Engineer: A lone arginine stands among the acidic, polar and hydrophobic residues of this site on a bacterial rhodanese domain-containing protein. The starting design is a 67-residue minibinder.

Target sequence: MHTIISRDQLKTLLNRSEELVLVNSLSTEEFEHEHIPGSINIPADEIERLASSLLKEDDLIVVYSSSPRCMISAVAADKLTTIGYENVLRFSGGITEWEAAGFPVEQGYSARGKAA

Starting binder: SYYRRELKKRNKIIFHPIRDKFNAKAKKKLAAAKGTGSKEEEERVKREVKRKKATLIRELLTKMNSQ

Analyst: That is the target's Arg16, which faces the binder's first helix. The second helix runs from the target's acidic Asp58 and Asp59, past Leu60 and Asn87, to a hydrophobic patch around Ile5 and Leu13. All structures and outcomes here are computed predictions, not measurements.

Engineer: The first trial is R47Q, in the binder's second helix. What happens?

Analyst: It is predicted to impair binding severely. Binder Arg47 only grazes target Asp58, yet with glutamine there is no reliable model of the complex. Losing a positive charge near an acidic loop may matter, but so faint a contact hardly explains the size of the effect.

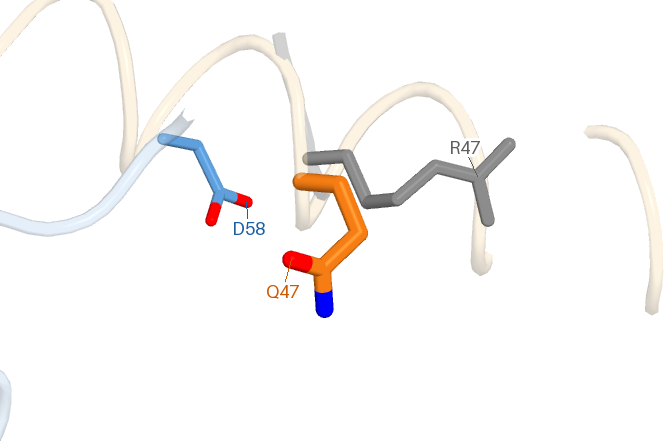
R47Q overlaid on the earlier pose near target Asp58, with the old side chain gray, the new one orange and target residues blue. Dashes in these pictures mark polar contacts in a single prediction; the description keeps to bonds found in a majority of the models.

Engineer: What about A54Y, further along that helix?

Analyst: This too is predicted to impair binding greatly. Binder Ala54 nestles against target Leu60 and Asn87, where a tyrosine ring probably has no room. The variant's placement is uncertain.

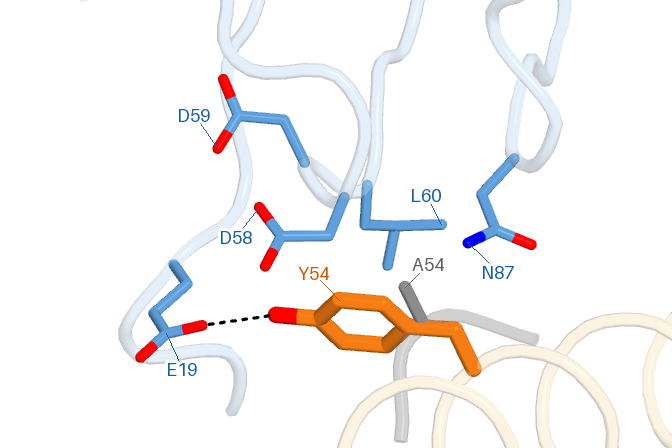
A54Y with target Glu19, Asp58, Asp59, Leu60 and Asn87.

Engineer: And R19Q/R47L/R51N, across both helices?

Analyst: The set is predicted to impair binding sharply, so the start remains the incumbent. Replacing binder Arg19 should ease repulsion from target Arg16, but binder Arg47 and Arg51 both lie by target Asp58. Removing their charges may be why no convincing complex emerges, though the changes cannot be separated.

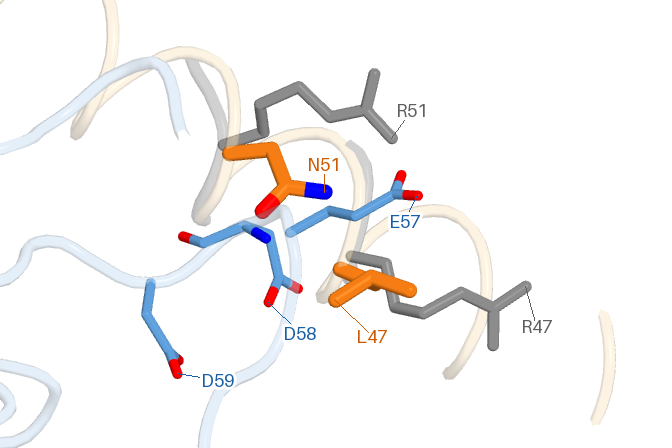
R51N and R47L overlaid on the earlier pose, with target Glu57, Asp58 and Asp59.

Engineer: How does F15E, in the first helix, fare?

Analyst: It is predicted to improve binding and becomes the incumbent. Binder Phe15 brushes target Arg16, whereas Glu15 makes no lasting contact, and binder His16 loses its hydrogen bond to that arginine. The contacts do not explain the gain.

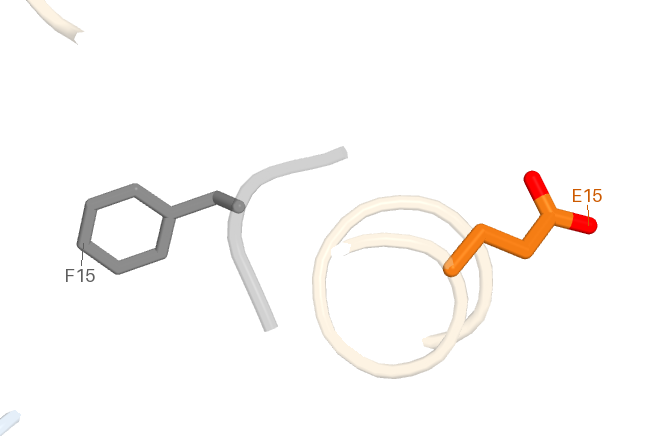
F15E with the old binder overlaid on the new pose and no target residue near enough to draw.

Engineer: What does R19E/A54Q/R58K do to that design?

Analyst: It is predicted to impair binding heavily, leaving no dependable pose. Binder Arg58 hydrogen-bonds to target Asn87 and the Glu86 backbone while resting on Leu89, an arrangement lysine may not reproduce. Glutamine could also crowd the space of binder Ala54. Either might outweigh any attraction between the new Glu19 and target Arg16.

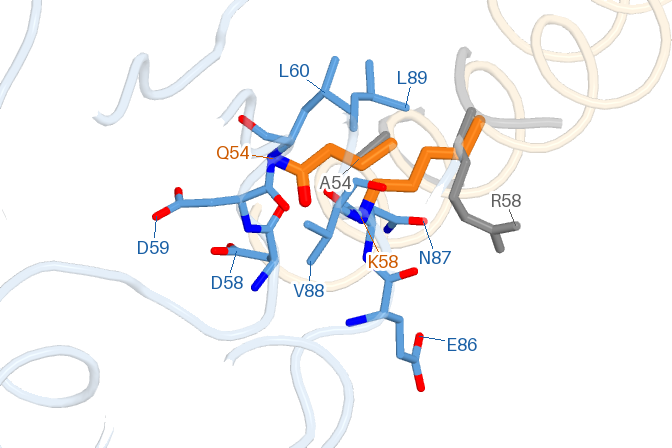
R58K and A54Q overlaid on the earlier pose, with target residues including Leu60, Glu86, Asn87 and Leu89.

Engineer: Next is E15F/R19M/L61F.

Analyst: Together they are predicted to improve binding, and all are carried forward. In the incumbent, binder Leu61 touches target Ile5 and Gln9; the larger Phe61 also reaches Leu13 and Leu89. Binder Met19 lightly meets target Arg16 and Glu18, without the old charge repulsion. The restored Phe15 lies against target Thr12 and Arg16, which gain hydrogen bonds from binder Asn11 and His16 respectively, while binder Ile57 leaves target Glu18. Fuller packing and less repulsion are plausible causes, but no single change can take the credit.

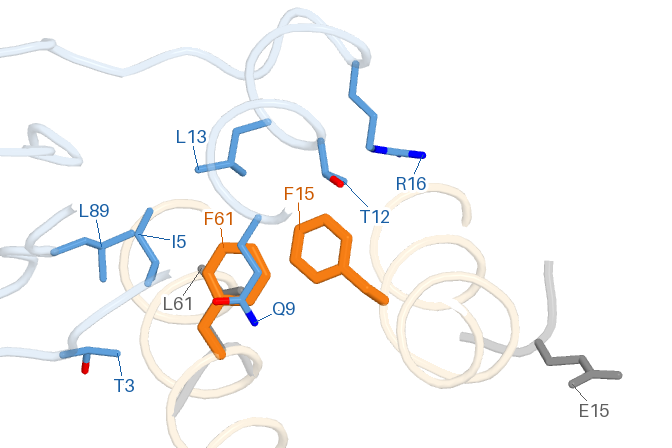
L61F and E15F with target residues including Ile5, Gln9, Thr12, Leu13, Arg16 and Leu89.

Engineer: What of R4K, early in the first helix?

Analyst: Predicted binding is about the same, and the incumbent stays. Binder Arg4 forms a salt bridge with target Asp8 but sits near target Arg7. Lysine keeps neither interaction, so the lost attraction and lost repulsion may cancel.

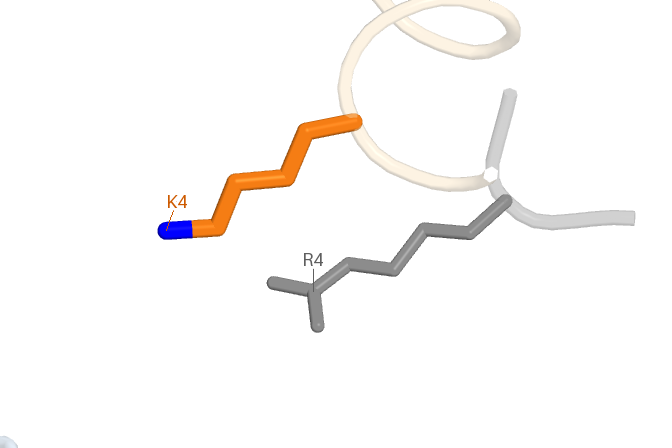
R4K with the old binder overlaid on the new pose and no target residue within drawing range.

Engineer: And T55R, in the second helix?

Analyst: It leaves predicted binding essentially unchanged and is not adopted. Binder Thr55 hydrogen-bonds to target Asn87, while Arg55 forms a salt bridge with target Glu86 instead, apparently an even trade.

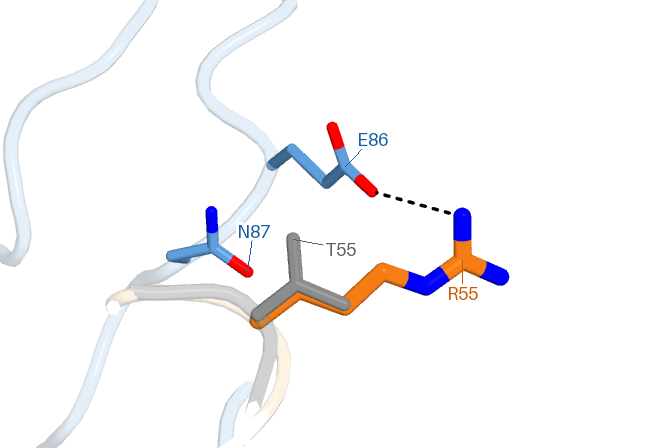
T55R with target Glu86 and Asn87.

Engineer: How about R47Y/K53H/F61N?

Analyst: That is predicted to impair binding drastically, and the binder cannot be placed with confidence. It replaces binder Lys53, which pairs with target Glu18, and again removes Arg47. It also swaps the Phe61 ring for a small polar amide, probably a poor match for the target's Ile5, Leu13 and Leu89. Any of these could contribute.

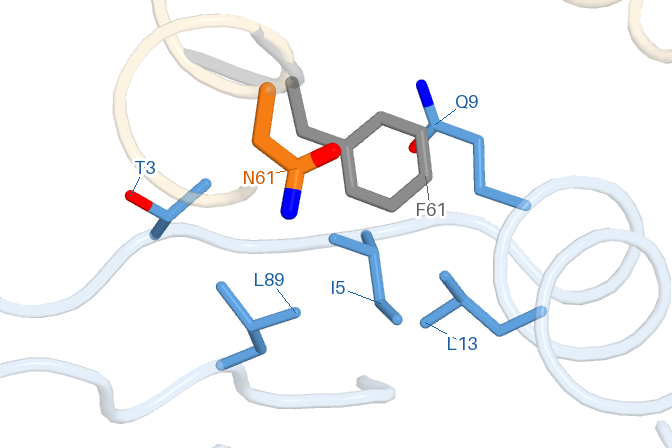
F61N overlaid on the earlier pose, with target Thr3, Ile5, Gln9, Leu13 and Leu89.

Engineer: What comes of R4L/I57H/R58N?

Analyst: The combination is predicted to impair binding severely, with no trustworthy pose. Binder Ile57 sits against target Leu13 and Leu60, a greasy surface likely to suit histidine less. Asparagine is probably too short for the hydrogen bonds of binder Arg58. Losing the contacts of binder Arg4 costs little in R4K, which points toward the other two changes.

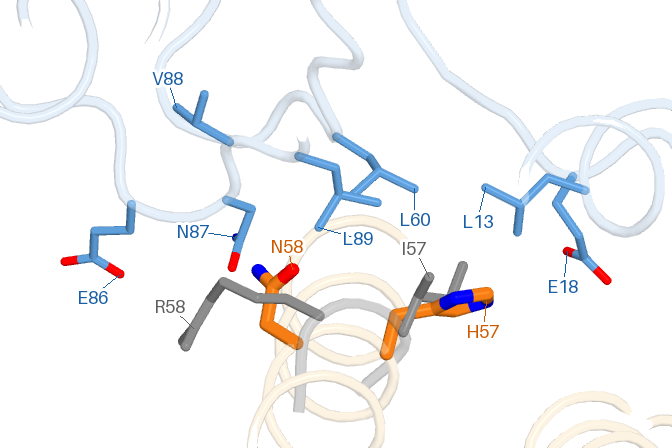
R58N and I57H overlaid on the earlier pose, with target residues including Leu13, Leu60, Glu86 and Asn87.

Engineer: Then K50R/I57M/T62L, all in the second helix?

Analyst: These are predicted to impair binding and are dropped. Binder Arg50 keeps the lysine's salt bridges to target Glu19, Asp58 and Asp59. Binder Met57 holds on to target Leu60 but trades Leu13 for Glu18, and binder Leu62 touches target Thr3 without threonine's hydrogen bond. The lost hydrophobic contact and hydrogen bond are plausible costs.

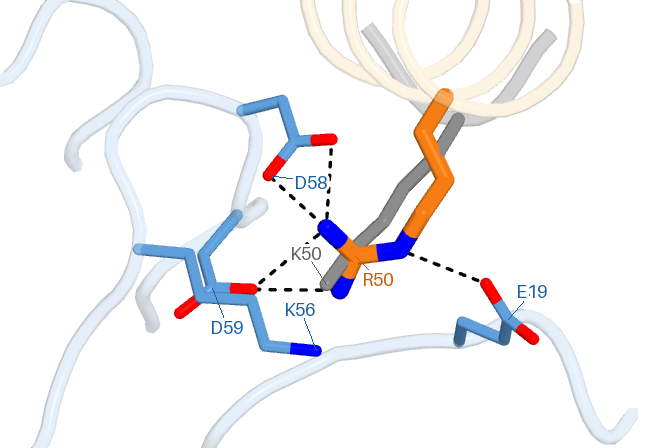
K50R with target Glu19, Lys56, Asp58 and Asp59.

Engineer: What does L7R do in the first helix?

Analyst: Predicted binding barely moves, so the incumbent stands. Neither leucine nor arginine at binder position 7 makes a persistent contact with the target.

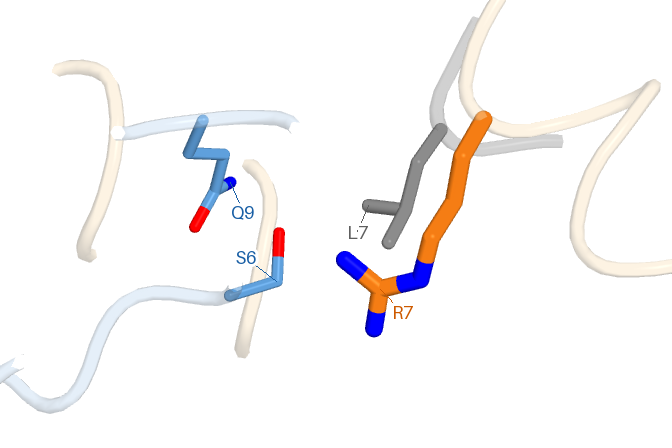
L7R with target Ser6 and Gln9.

Engineer: And K12F/P17I/T55R?

Analyst: This set is predicted to improve binding and becomes the incumbent. Binder Lys12 has no stable partner, whereas Phe12 lies across target Asp8, Gln9 and Thr12. Binder Arg55 again exchanges target Asn87 for Glu86. Binder position 17 stays out of contact, though replacing proline may steady the first helix. Binder Met19 settles against target Arg16, binder Arg4 is no longer near target Arg7, and binder Asn11 loses its hydrogen bond to target Thr12. Since T55R alone is neutral, the first-helix changes probably matter, separately or in combination.

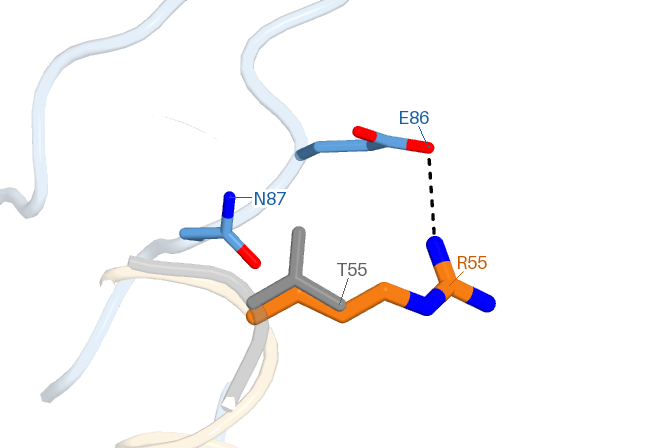
T55R beside target Glu86 and Asn87.

Engineer: From there, what about F12R/R47F/R55L?

Analyst: It is predicted to impair binding greatly, and the modelled complex becomes unreliable. The binder gives up the Phe12 ring, the Arg55 salt bridge to target Glu86 and the Arg47 charge near target Asp58. Earlier incumbents manage without the first two, so suspicion falls on position 47, without proof.

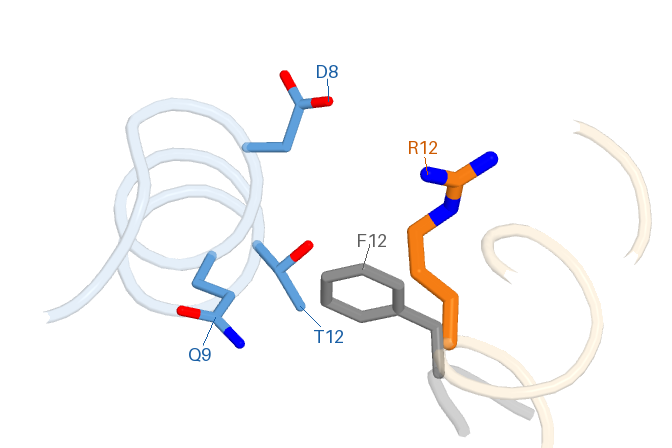
F12R with target Asp8, Gln9 and Thr12.

Engineer: How does L7K/F12K/F61L compare?

Analyst: It comes out about level in predicted binding, and the incumbent is kept. Binder Lys7 has no regular contact, Lys12 replaces ring packing with a salt bridge to target Asp8, and binder Leu61 keeps target Ile5 and Gln9 but loses Leu13 and Leu89. The salt bridge may offset the lost packing. Neither phenylalanine appears indispensable here.

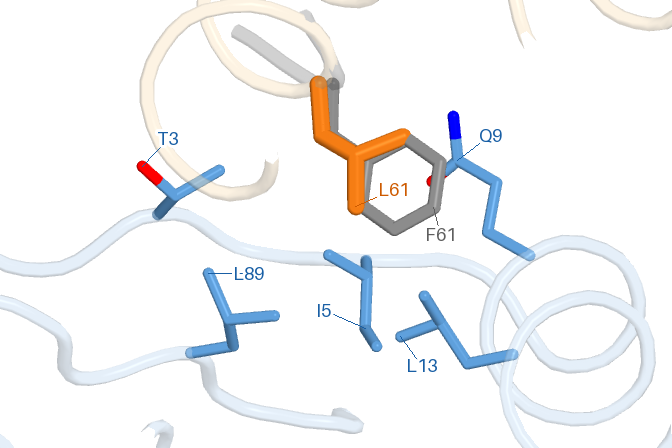
F61L with target Thr3, Ile5, Gln9, Leu13 and Leu89.

Engineer: What happens with D20S/A54G/N65S?

Analyst: These smaller residues are predicted to impair binding. Binder Ser20 lacks the aspartate's salt bridge to target Arg16, binder Gly54 scarcely reaches target Leu60 and Asn87, and binder Ser65 loses the hydrogen bonds to target Gln9 and the Ile4 backbone. Binder Asn23 also lets go of target Glu18, and binder Phe61 of target Leu89. New backbone hydrogen bonds to target Asn87 and packing against Thr3 apparently do not compensate.

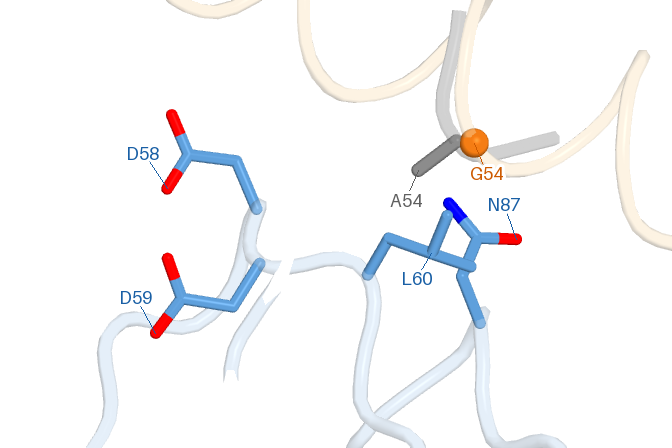
A54G with target Asp58, Asp59, Leu60 and Asn87.

Engineer: And D20W by itself?

Analyst: The change is predicted to impair binding. Tryptophan finds no steady partner in place of the salt bridge to target Arg16, and binder Asn23 again loses its hydrogen bond to target Glu18. This isolates binder position 20 and suggests that its negative charge is useful.

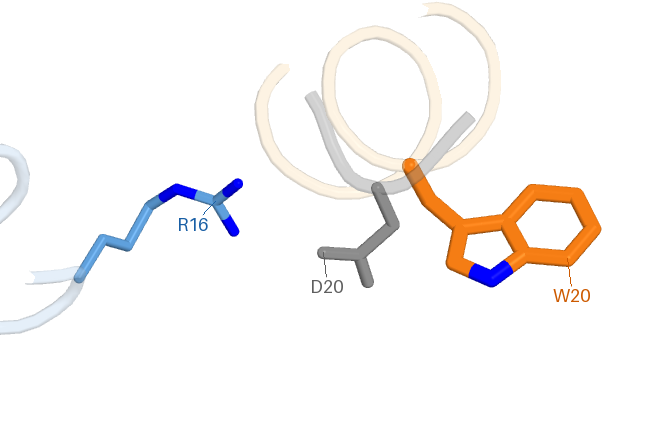
D20W with target Arg16.

Engineer: What about F12L/D20N/K50L?

Analyst: It is predicted to impair binding sharply, leaving the binder's position unresolved. Asparagine removes the charge facing target Arg16, and leucine cannot replace the salt bridges from binder Lys50 to target Glu19, Asp58 and Asp59. Those losses probably matter more than the binder's Phe12 ring, though the trial does not separate them.

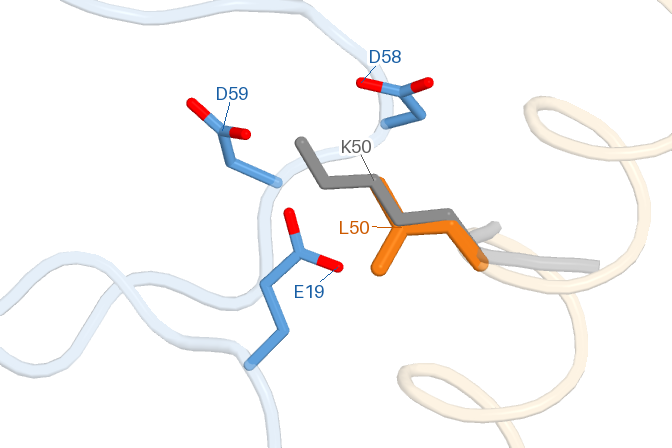
K50L overlaid on the earlier pose, with target Glu19, Asp58 and Asp59.

Engineer: Which design is best overall?

Analyst: The one produced by K12F/P17I/T55R. Its net changes from the start, K12F/P17I/R19M/T55R/L61F, are predicted to improve binding greatly, and its interface is modelled with confidence.

Final binder: SYYRRELKKRNFIIFHIIMDKFNAKAKKKLAAAKGTGSKEEEERVKREVKRKKARLIRELFTKMNSQ

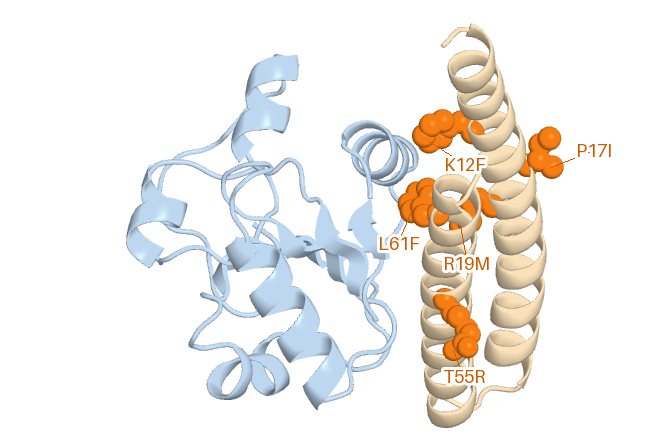
The final complex, with the target pale blue, the binder pale orange and side chains that differ from the start as orange spheres.

Engineer: So what does this target want from a binder?

Analyst: The predictions favor a hydrophobic stripe on the binder's second helix: a small Ala54 against target Leu60 and Asn87, Ile57 against target Leu13 and Leu60, and phenylalanine or leucine at 61 over target Ile5. Beside it, they favor hydrogen bonds from binder Arg58, Thr62 and Asn65. They also favor positive charge toward the target's acidic loops, from binder Arg47, Lys50, Arg51 and Lys53, while position 55 accepts threonine or arginine.

On the binder's first helix, they favor an acidic Asp20, a neutral Met19 and His16 around target Arg16, with binder Asn23 reaching target Glu18. Binder position 12 can offer either ring packing or a lysine salt bridge.

The clearest things to avoid, each seen in a single change, are a bulky ring at binder position 54 and the loss of Arg47 or Asp20. Combined changes also argue, less directly, against polar residues at 57 or 61, a shorter side chain at 58 and an uncharged one at 50.